The patch of the target that this binder covers is part greasy, part charged. One helix offers a tryptophan flanked by an acid and a base, and a second helix and nearby loops and a strand frame a hydrophobic pocket. The target is the Twitching motility protein PilT from Chloroflexota, and the binder is a nanobody, a single antibody domain that makes contact mostly through three loops, CDR1 to CDR3. Every structure and every outcome here was computed by a structure prediction model, and nothing was measured in the lab.

The target's sequence: MANYIVDASIVIEYLITGPYTPNVQAFFNQITNADRLTVPEFCLLECTNVIWKQVRFSGMSRGDAEELLWVLRTLKLRRAPMKRLLDRALDIALNNTLAVYDSGYVALALHYGYPLISIDQPQIRAATAEGVTLIPVSHFK

The starting nanobody: EVQLVESGGGLVQTGDSLRLSCAASGSTISGLDIAWFRQAPGKQRELVARVEDDDSTDYADFAKVRFTISRDTAKQTVYLQMSSLRPEDTAVYYCAVGFLYKTYWGQGTQVTVSS

A model of the two together, with the target as the first chain:
């Protein structure tokens, strides 16, 4: 049984093809029903906003966006409440010059003691500085 | 591995009803997110209806009044009951299921609505 904190960048790379999509697909292919993927409670809304941007600014059709949203909702992601982690998320953000939303993932990884998987370089640097175990996405192939 | 086979499509007249079936094998469909999509010629695939892991349902605007999605776990089948069919409902209808971070698609069933 493996436990991961999954950054929105990984979920988005799965939904919208990018340079790391093959690695992210390989990661998800290795996850079993006994494994746990955990995200902050706001992650799904963050990903939905990215889908919205694809329609507004990148020419994605409404039908394609609705399909991606359905796929997003089918992902077995455990949503963690963030109220108790706000102080830690703020400290991480201030100490590392990182957006609070990105710092929330780092705070969650520290709280559970789970490794973080991400392709967001500023977040990866902050996670390293905070002592979070990182799993490089390139490890999956 | 989940396999999905749609059936129940055909040629019908405007105003008719039709029930599509999606037979699943390889896993129970209880507690899974399942949806019907459709794709008309020359158009993008679009969501029609979904049933979520908690059995709640949701529908595209064009389907809200006329279509009903349901799941029968004993038969391992998802249904789309379509009523008051219109020529613009002509499309290939696909069922899809999300399982273990993968989306599985059926091959589709053709629905053709004549005026």

Both chains are numbered sequentially from their first residue. In the starting model, the binder's Y101, in CDR3, filled the pocket formed by the target's F28, I31, L37, L75 and K76. Binder residues A35, F37, R50, A96 and T103 gathered around the target's W70. Two salt bridges flanked them, binder R45 to target E67 and binder E52 to target R73. Each variant below was compared with the best design so far, called the reference.

The first variant carried Y to F at position 101 and K to R at position 102, both in CDR3. One would expect it to bind the target more tightly than the starting design, and it became the new reference. Y101's side chain had hydrogen-bonded to the backbone of the target's K76. F101 gave that up but kept its backbone hydrogen bond to Y14 and its place in the pocket, adding L77. R102, like K102, only grazed Y14 and N29. A plausible reason is that a purely hydrophobic ring suited the greasy pocket, though the two swaps were not separated.

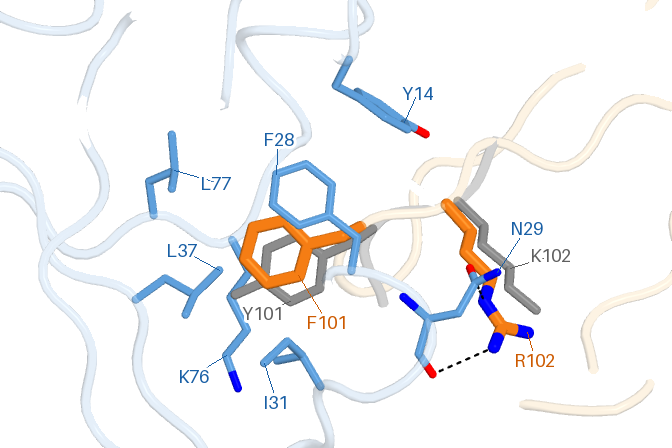
Y to F at position 101 and K to R at position 102, with the old side chains in gray, the new ones in orange and target residues including Y14, F28, L37 and K76 in blue. These views use one predicted model apiece and draw its polar contacts as dashes; a bond that most other predictions lack is treated as absent in the text.

Let's talk about F to N at position 99 together with R to K at position 102. The model predicted that the pair hurts binding to the target, and badly, so the reference stayed. F99, also in CDR3, had merely skimmed the target's N33, and R102 had touched Y14 and N29 just as lightly. The variant gave no placement reliable enough to read contacts from. Such slight contacts don't explain so large a loss. Lysine had already served at position 102 in the starting design, which casts more suspicion on N99 without proving it.

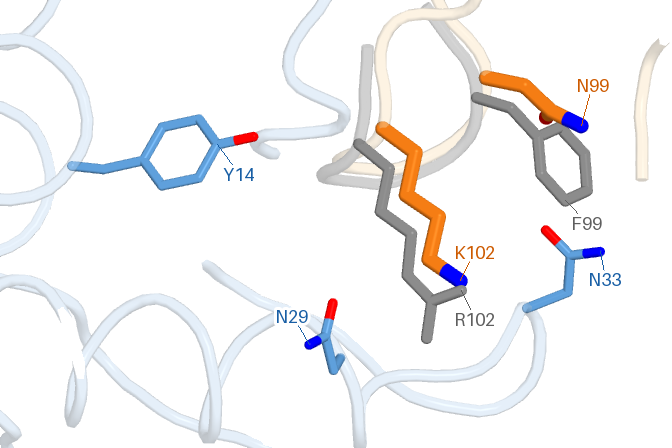
F to N at position 99 and R to K at position 102, shown near the target's Y14, N29 and N33.

L to M at position 100 and F to E at position 101, on the target: probable impairment, and a large one. The reference was kept. L100 had rested against the target's T32 and N33 and shared a backbone-to-backbone hydrogen bond with K76, while F101 occupied the pocket next door. The model found no trustworthy pose for the variant. A negatively charged side chain probably fared poorly among F28, I31, L37, L75 and L77, but M100 may have contributed.

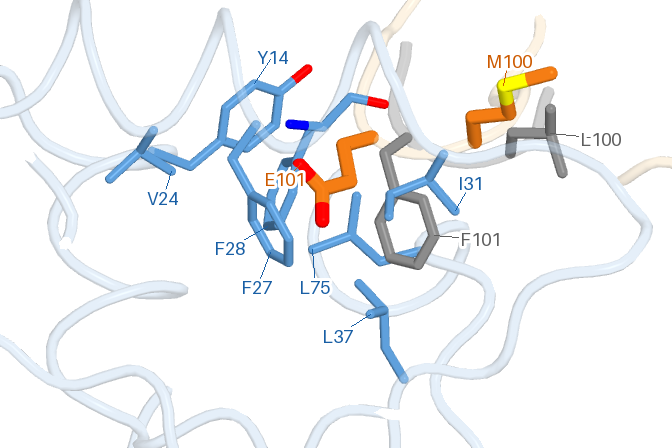
L to M at position 100 and F to E at position 101, laid onto the earlier design's pose, with the target's F28, I31, L37 and L75 among the residues drawn.

The binder was then altered in CDR2 by R to M at position 50 and E to I at position 52. Its predicted grip on the target was thereby loosened, and the reference stood. R50 had lain against W70 with its positive charge uncomfortably close to the target's R73. M50 kept the W70 contact and removed that clash of charges. E52, however, had formed a salt bridge with R73, and I52 only brushed it. Losing that charge pairing probably cost more than the relief at position 50 returned.

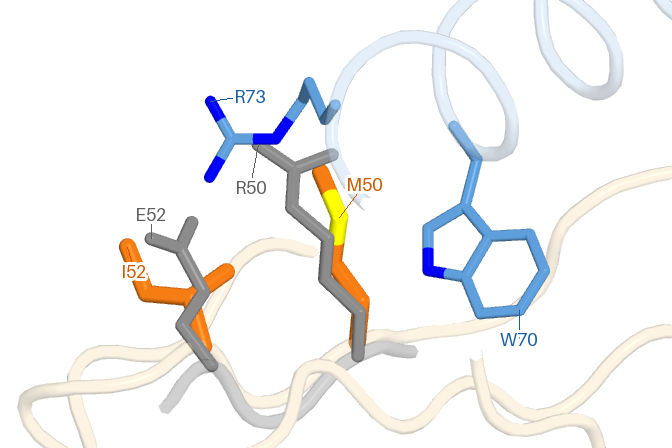
R to M at position 50 and E to I at position 52, facing the target's W70 and R73.

With R to E at position 50 and R to S at position 102 introduced, the predicted affinity of the binder for the target held steady, and the reference was unchanged. E50 still lay against W70 and now formed a salt bridge with R73, where R50 had faced a like charge. S102 made the same faint contact with Y14 and N29 as R102. Perhaps the new bridge added little because E52 already paired with R73, or perhaps a gain at one position hid a loss at the other.

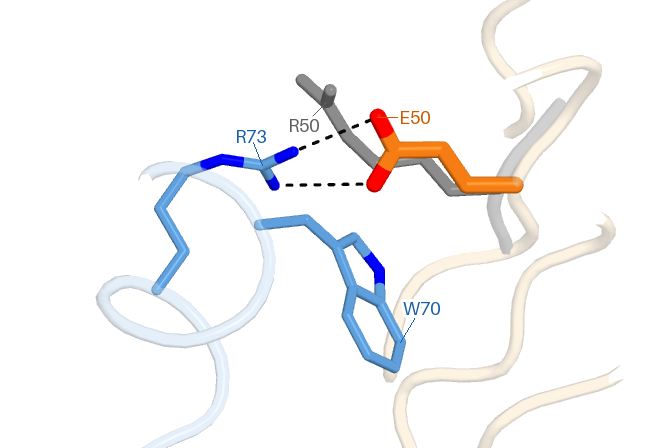
R to E at position 50, beside the target's W70 and R73.

The sequence containing D to A at position 58 was predicted to bind the target more tightly, and A58 was carried into the new reference. This residue sits towards the end of CDR2, and neither the aspartate nor the alanine made a lasting contact with the target. The contacts therefore don't explain the gain.

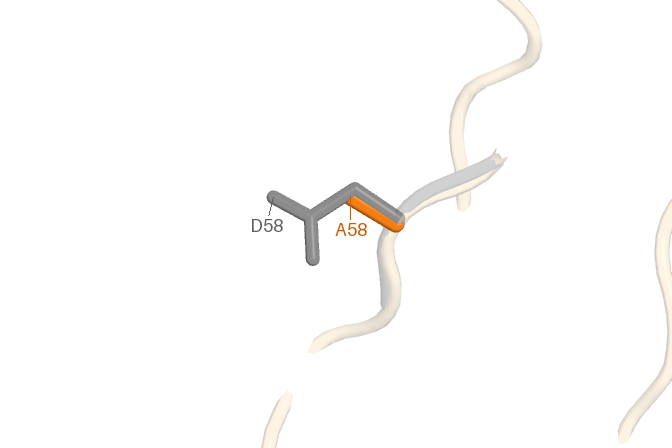
D to A at position 58, where no target residue lies close enough to be drawn.

One would expect the variant with G to Y at position 98, compared with the reference, to bind the target far more weakly. The swap was dropped. G98, in CDR3, had only skirted W70 and T74. Y98 lay against W70, V71 and T74 and hydrogen-bonded to Y14, and binder D33 and R45 found new salt bridges with the target's K76 and D64. Yet the whole pose shifted, and L100 lost its contacts with T32, N33 and K76. The likely reason is size: a bulky ring where there had been no side chain seems to have pushed the binder out of a better arrangement.

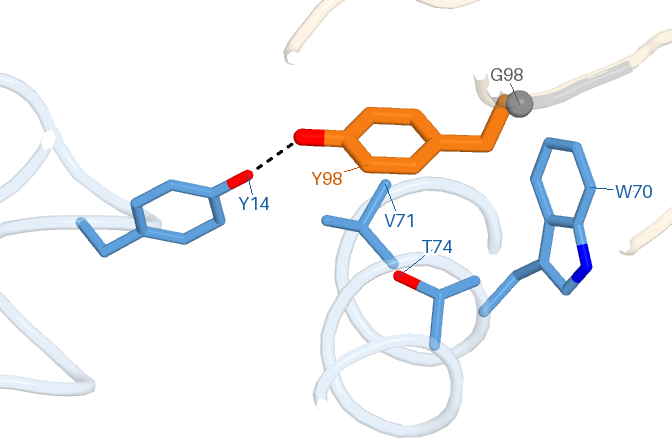
G to Y at position 98, with the old binder laid onto the new pose and the target's Y14, W70, V71 and T74 drawn.

Let's talk about F to M at position 101 and T to V at position 103. The prediction was that the pair helps binding to the target, and both swaps joined the reference. M101 lost the backbone hydrogen bond to Y14 but stayed against all the same pocket residues, from F28 to L77. V103 kept T103's contact with W70 and reached V71 as well. Elsewhere, R102 settled against N29 and hydrogen-bonded to it, and Q44 gained a hydrogen bond to S61. More hydrophobic contact at position 103 may have helped, but the two swaps can't be credited separately.

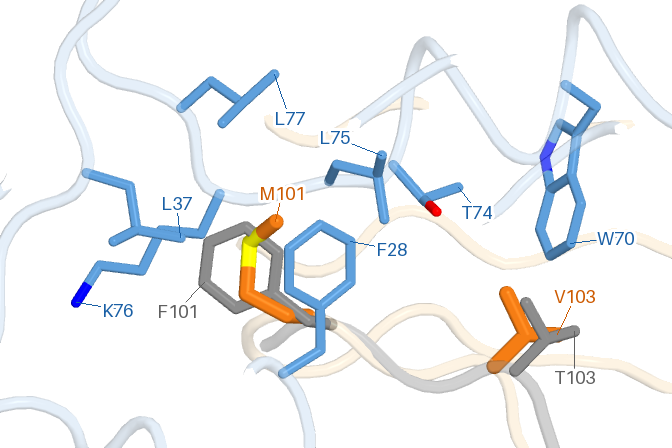
F to M at position 101 and T to V at position 103, among the target's F28, L37, W70 and K76.

G to A at position 98 and M to V at position 101, on the target: probable impairment, again a large one. The reference stayed as it was. M101 had filled the pocket and G98 had sat lightly near W70 and T74, but the variant's placement was too uncertain to read. Valine is shorter than methionine and may have filled the pocket less well. Even a small side chain at position 98 may also have been unwelcome, and this pair can't say which mattered.

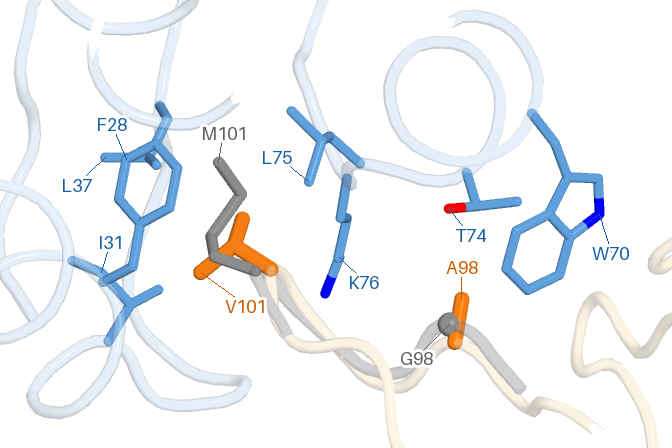
G to A at position 98 and M to V at position 101, near the target's F28, L37, W70 and L75.

The binder was altered by I to A at position 34, in CDR1, and F to K at position 99. Its predicted grip on the target was kept as it was, and neither swap was adopted. I34 and A34 both touched W70 only in passing. F99's light contact with N33 disappeared with K99, and so did the hydrogen bond between Q44 and S61. Little was at stake at either position, which fits the flat result.

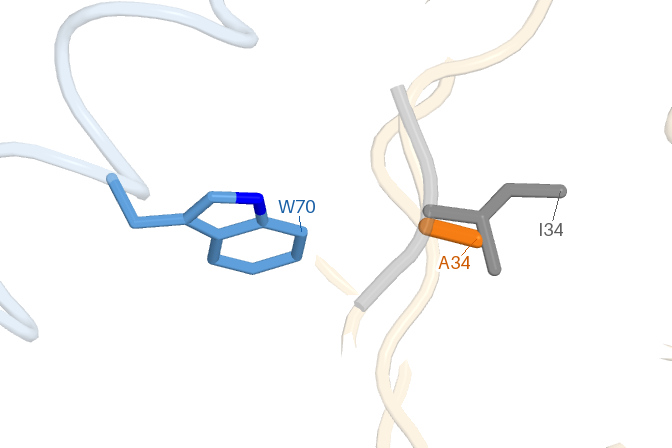
I to A at position 34, near the target's W70.

With S to A at position 30 and F to K at position 99 introduced, the predicted affinity of the binder for the target again held steady, and the reference remained. Position 30, in CDR1, had no lasting contact with the target before or after, and K99 once more let go of N33. Trading a polar side chain for a small nonpolar one probably matters little where nothing is touched.

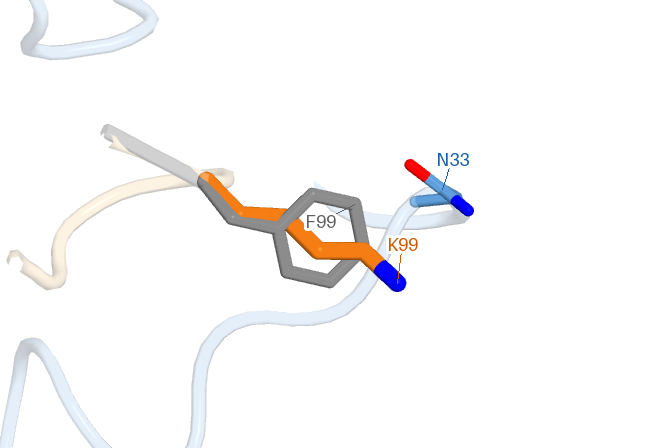
F to K at position 99, near the target's N33.

The sequence containing L to F at position 100 was predicted to bind the target more loosely, so L100 was retained. F100 kept the backbone hydrogen bond to K76 and the contact with N33, and it gained contact with K76's side of the loop, but it lost T32. The larger, rigid ring probably fitted this spot less well than leucine.

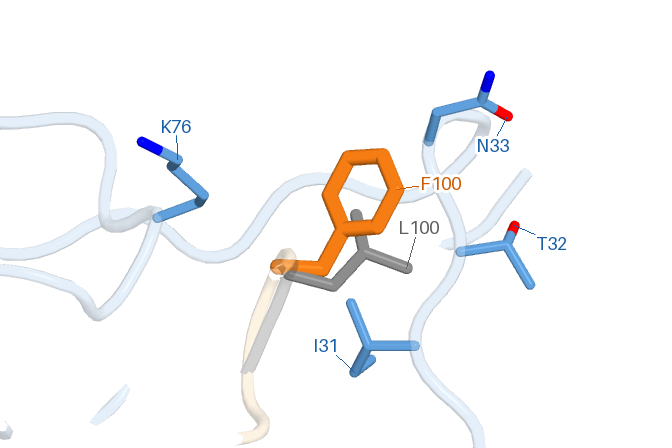
L to F at position 100, beside the target's I31, T32, N33 and K76.

One would expect the variant with T to S at position 28, compared with the reference, to bind the target just as tightly. It was not carried forward. Position 28 lies in CDR1, away from the target, and neither side chain made a steady contact. The swap only removed a methyl group, so a flat result is unsurprising.

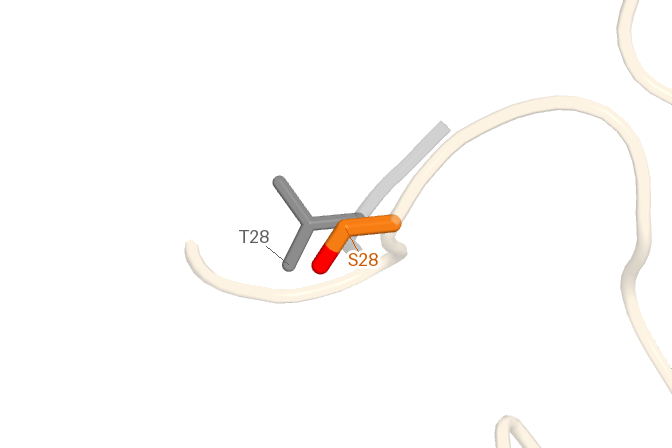
T to S at position 28, with no target residue close enough to be drawn.

Let's talk about F to K at position 99, this time alone. By the model's estimate, it doesn't change binding to the target, and the reference stayed. The faint contact with N33 went, as did the Q44 hydrogen bond to S61, without a noticeable penalty. Phenylalanine's aromatic ring therefore seems dispensable here, so its loss alone can't explain the earlier failure with N99.

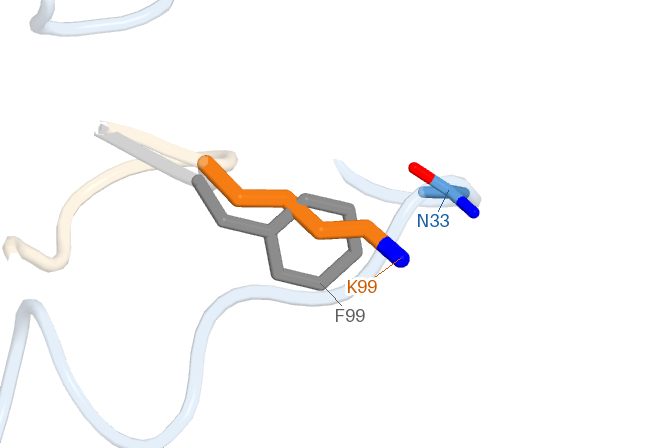
F to K at position 99 as a single swap, near the target's N33.

T to S at position 28 and E to D at position 52, on the target: probable wash, with the reference unchanged. S28 again touched nothing steadily. D52 kept the salt bridge to R73 despite its shorter side chain, so the negative charge seems to matter more than the extra length of glutamate.

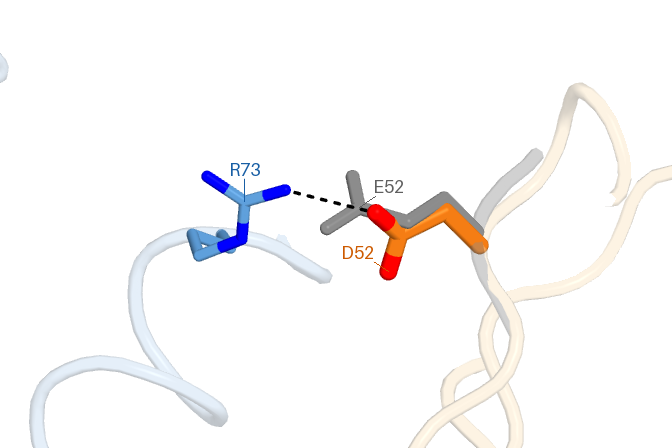
E to D at position 52, facing the target's R73.

The best design overall was therefore the reference set by the M101 and V103 variant. It differs from the start by A58, M101, R102 and V103, and it was predicted to bind far better than the starting nanobody.

The final sequence: EVQLVESGGGLVQTGDSLRLSCAASGSTISGLDIAWFRQAPGKQRELVARVEDDDSTAYADFAKVRFTISRDTAKQTVYLQMSSLRPEDTAVYYCAVGFLMRVYWGQGTQVTVSS

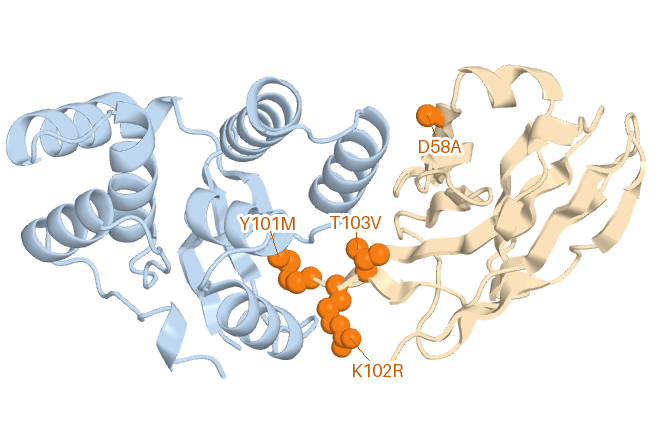
The whole final complex, with the target in pale blue, the binder in pale orange and the side chains that differ from the start as orange spheres.

What does this target want from a binder? The predictions favor a hydrophobic side chain at position 101 that fills the pocket between F28, L37 and L77. Phenylalanine and methionine both served, while glutamate and valine appeared only in pairs that failed. Next to it, position 100 favors leucine over the bulkier phenylalanine. Position 98 favors glycine: tyrosine did great harm by itself, and alanine remains in doubt because it was tried only alongside V101.

Around W70, valine at position 103 looks promising, though it was tested only together with M101. At position 52 an acid, whether glutamate or aspartate, suits the target's R73, and an uncharged replacement is best avoided. Position 50 is more forgiving, since glutamate there cost nothing overall in its pair. Arginine at position 102 can reach N29, but its own share of the gains was never isolated.

Some positions away from the main contacts leave room to maneuver. Positions 28 and 99 accepted serine and lysine, respectively, at no predicted cost, although asparagine at position 99 is a risk. Alanine at position 58 is favored for reasons the contacts don't show. F37, R45 and W105, which meet the target's E67, and A35 and A96, which meet W70, were never varied, so keeping them is the cautious choice rather than a tested one.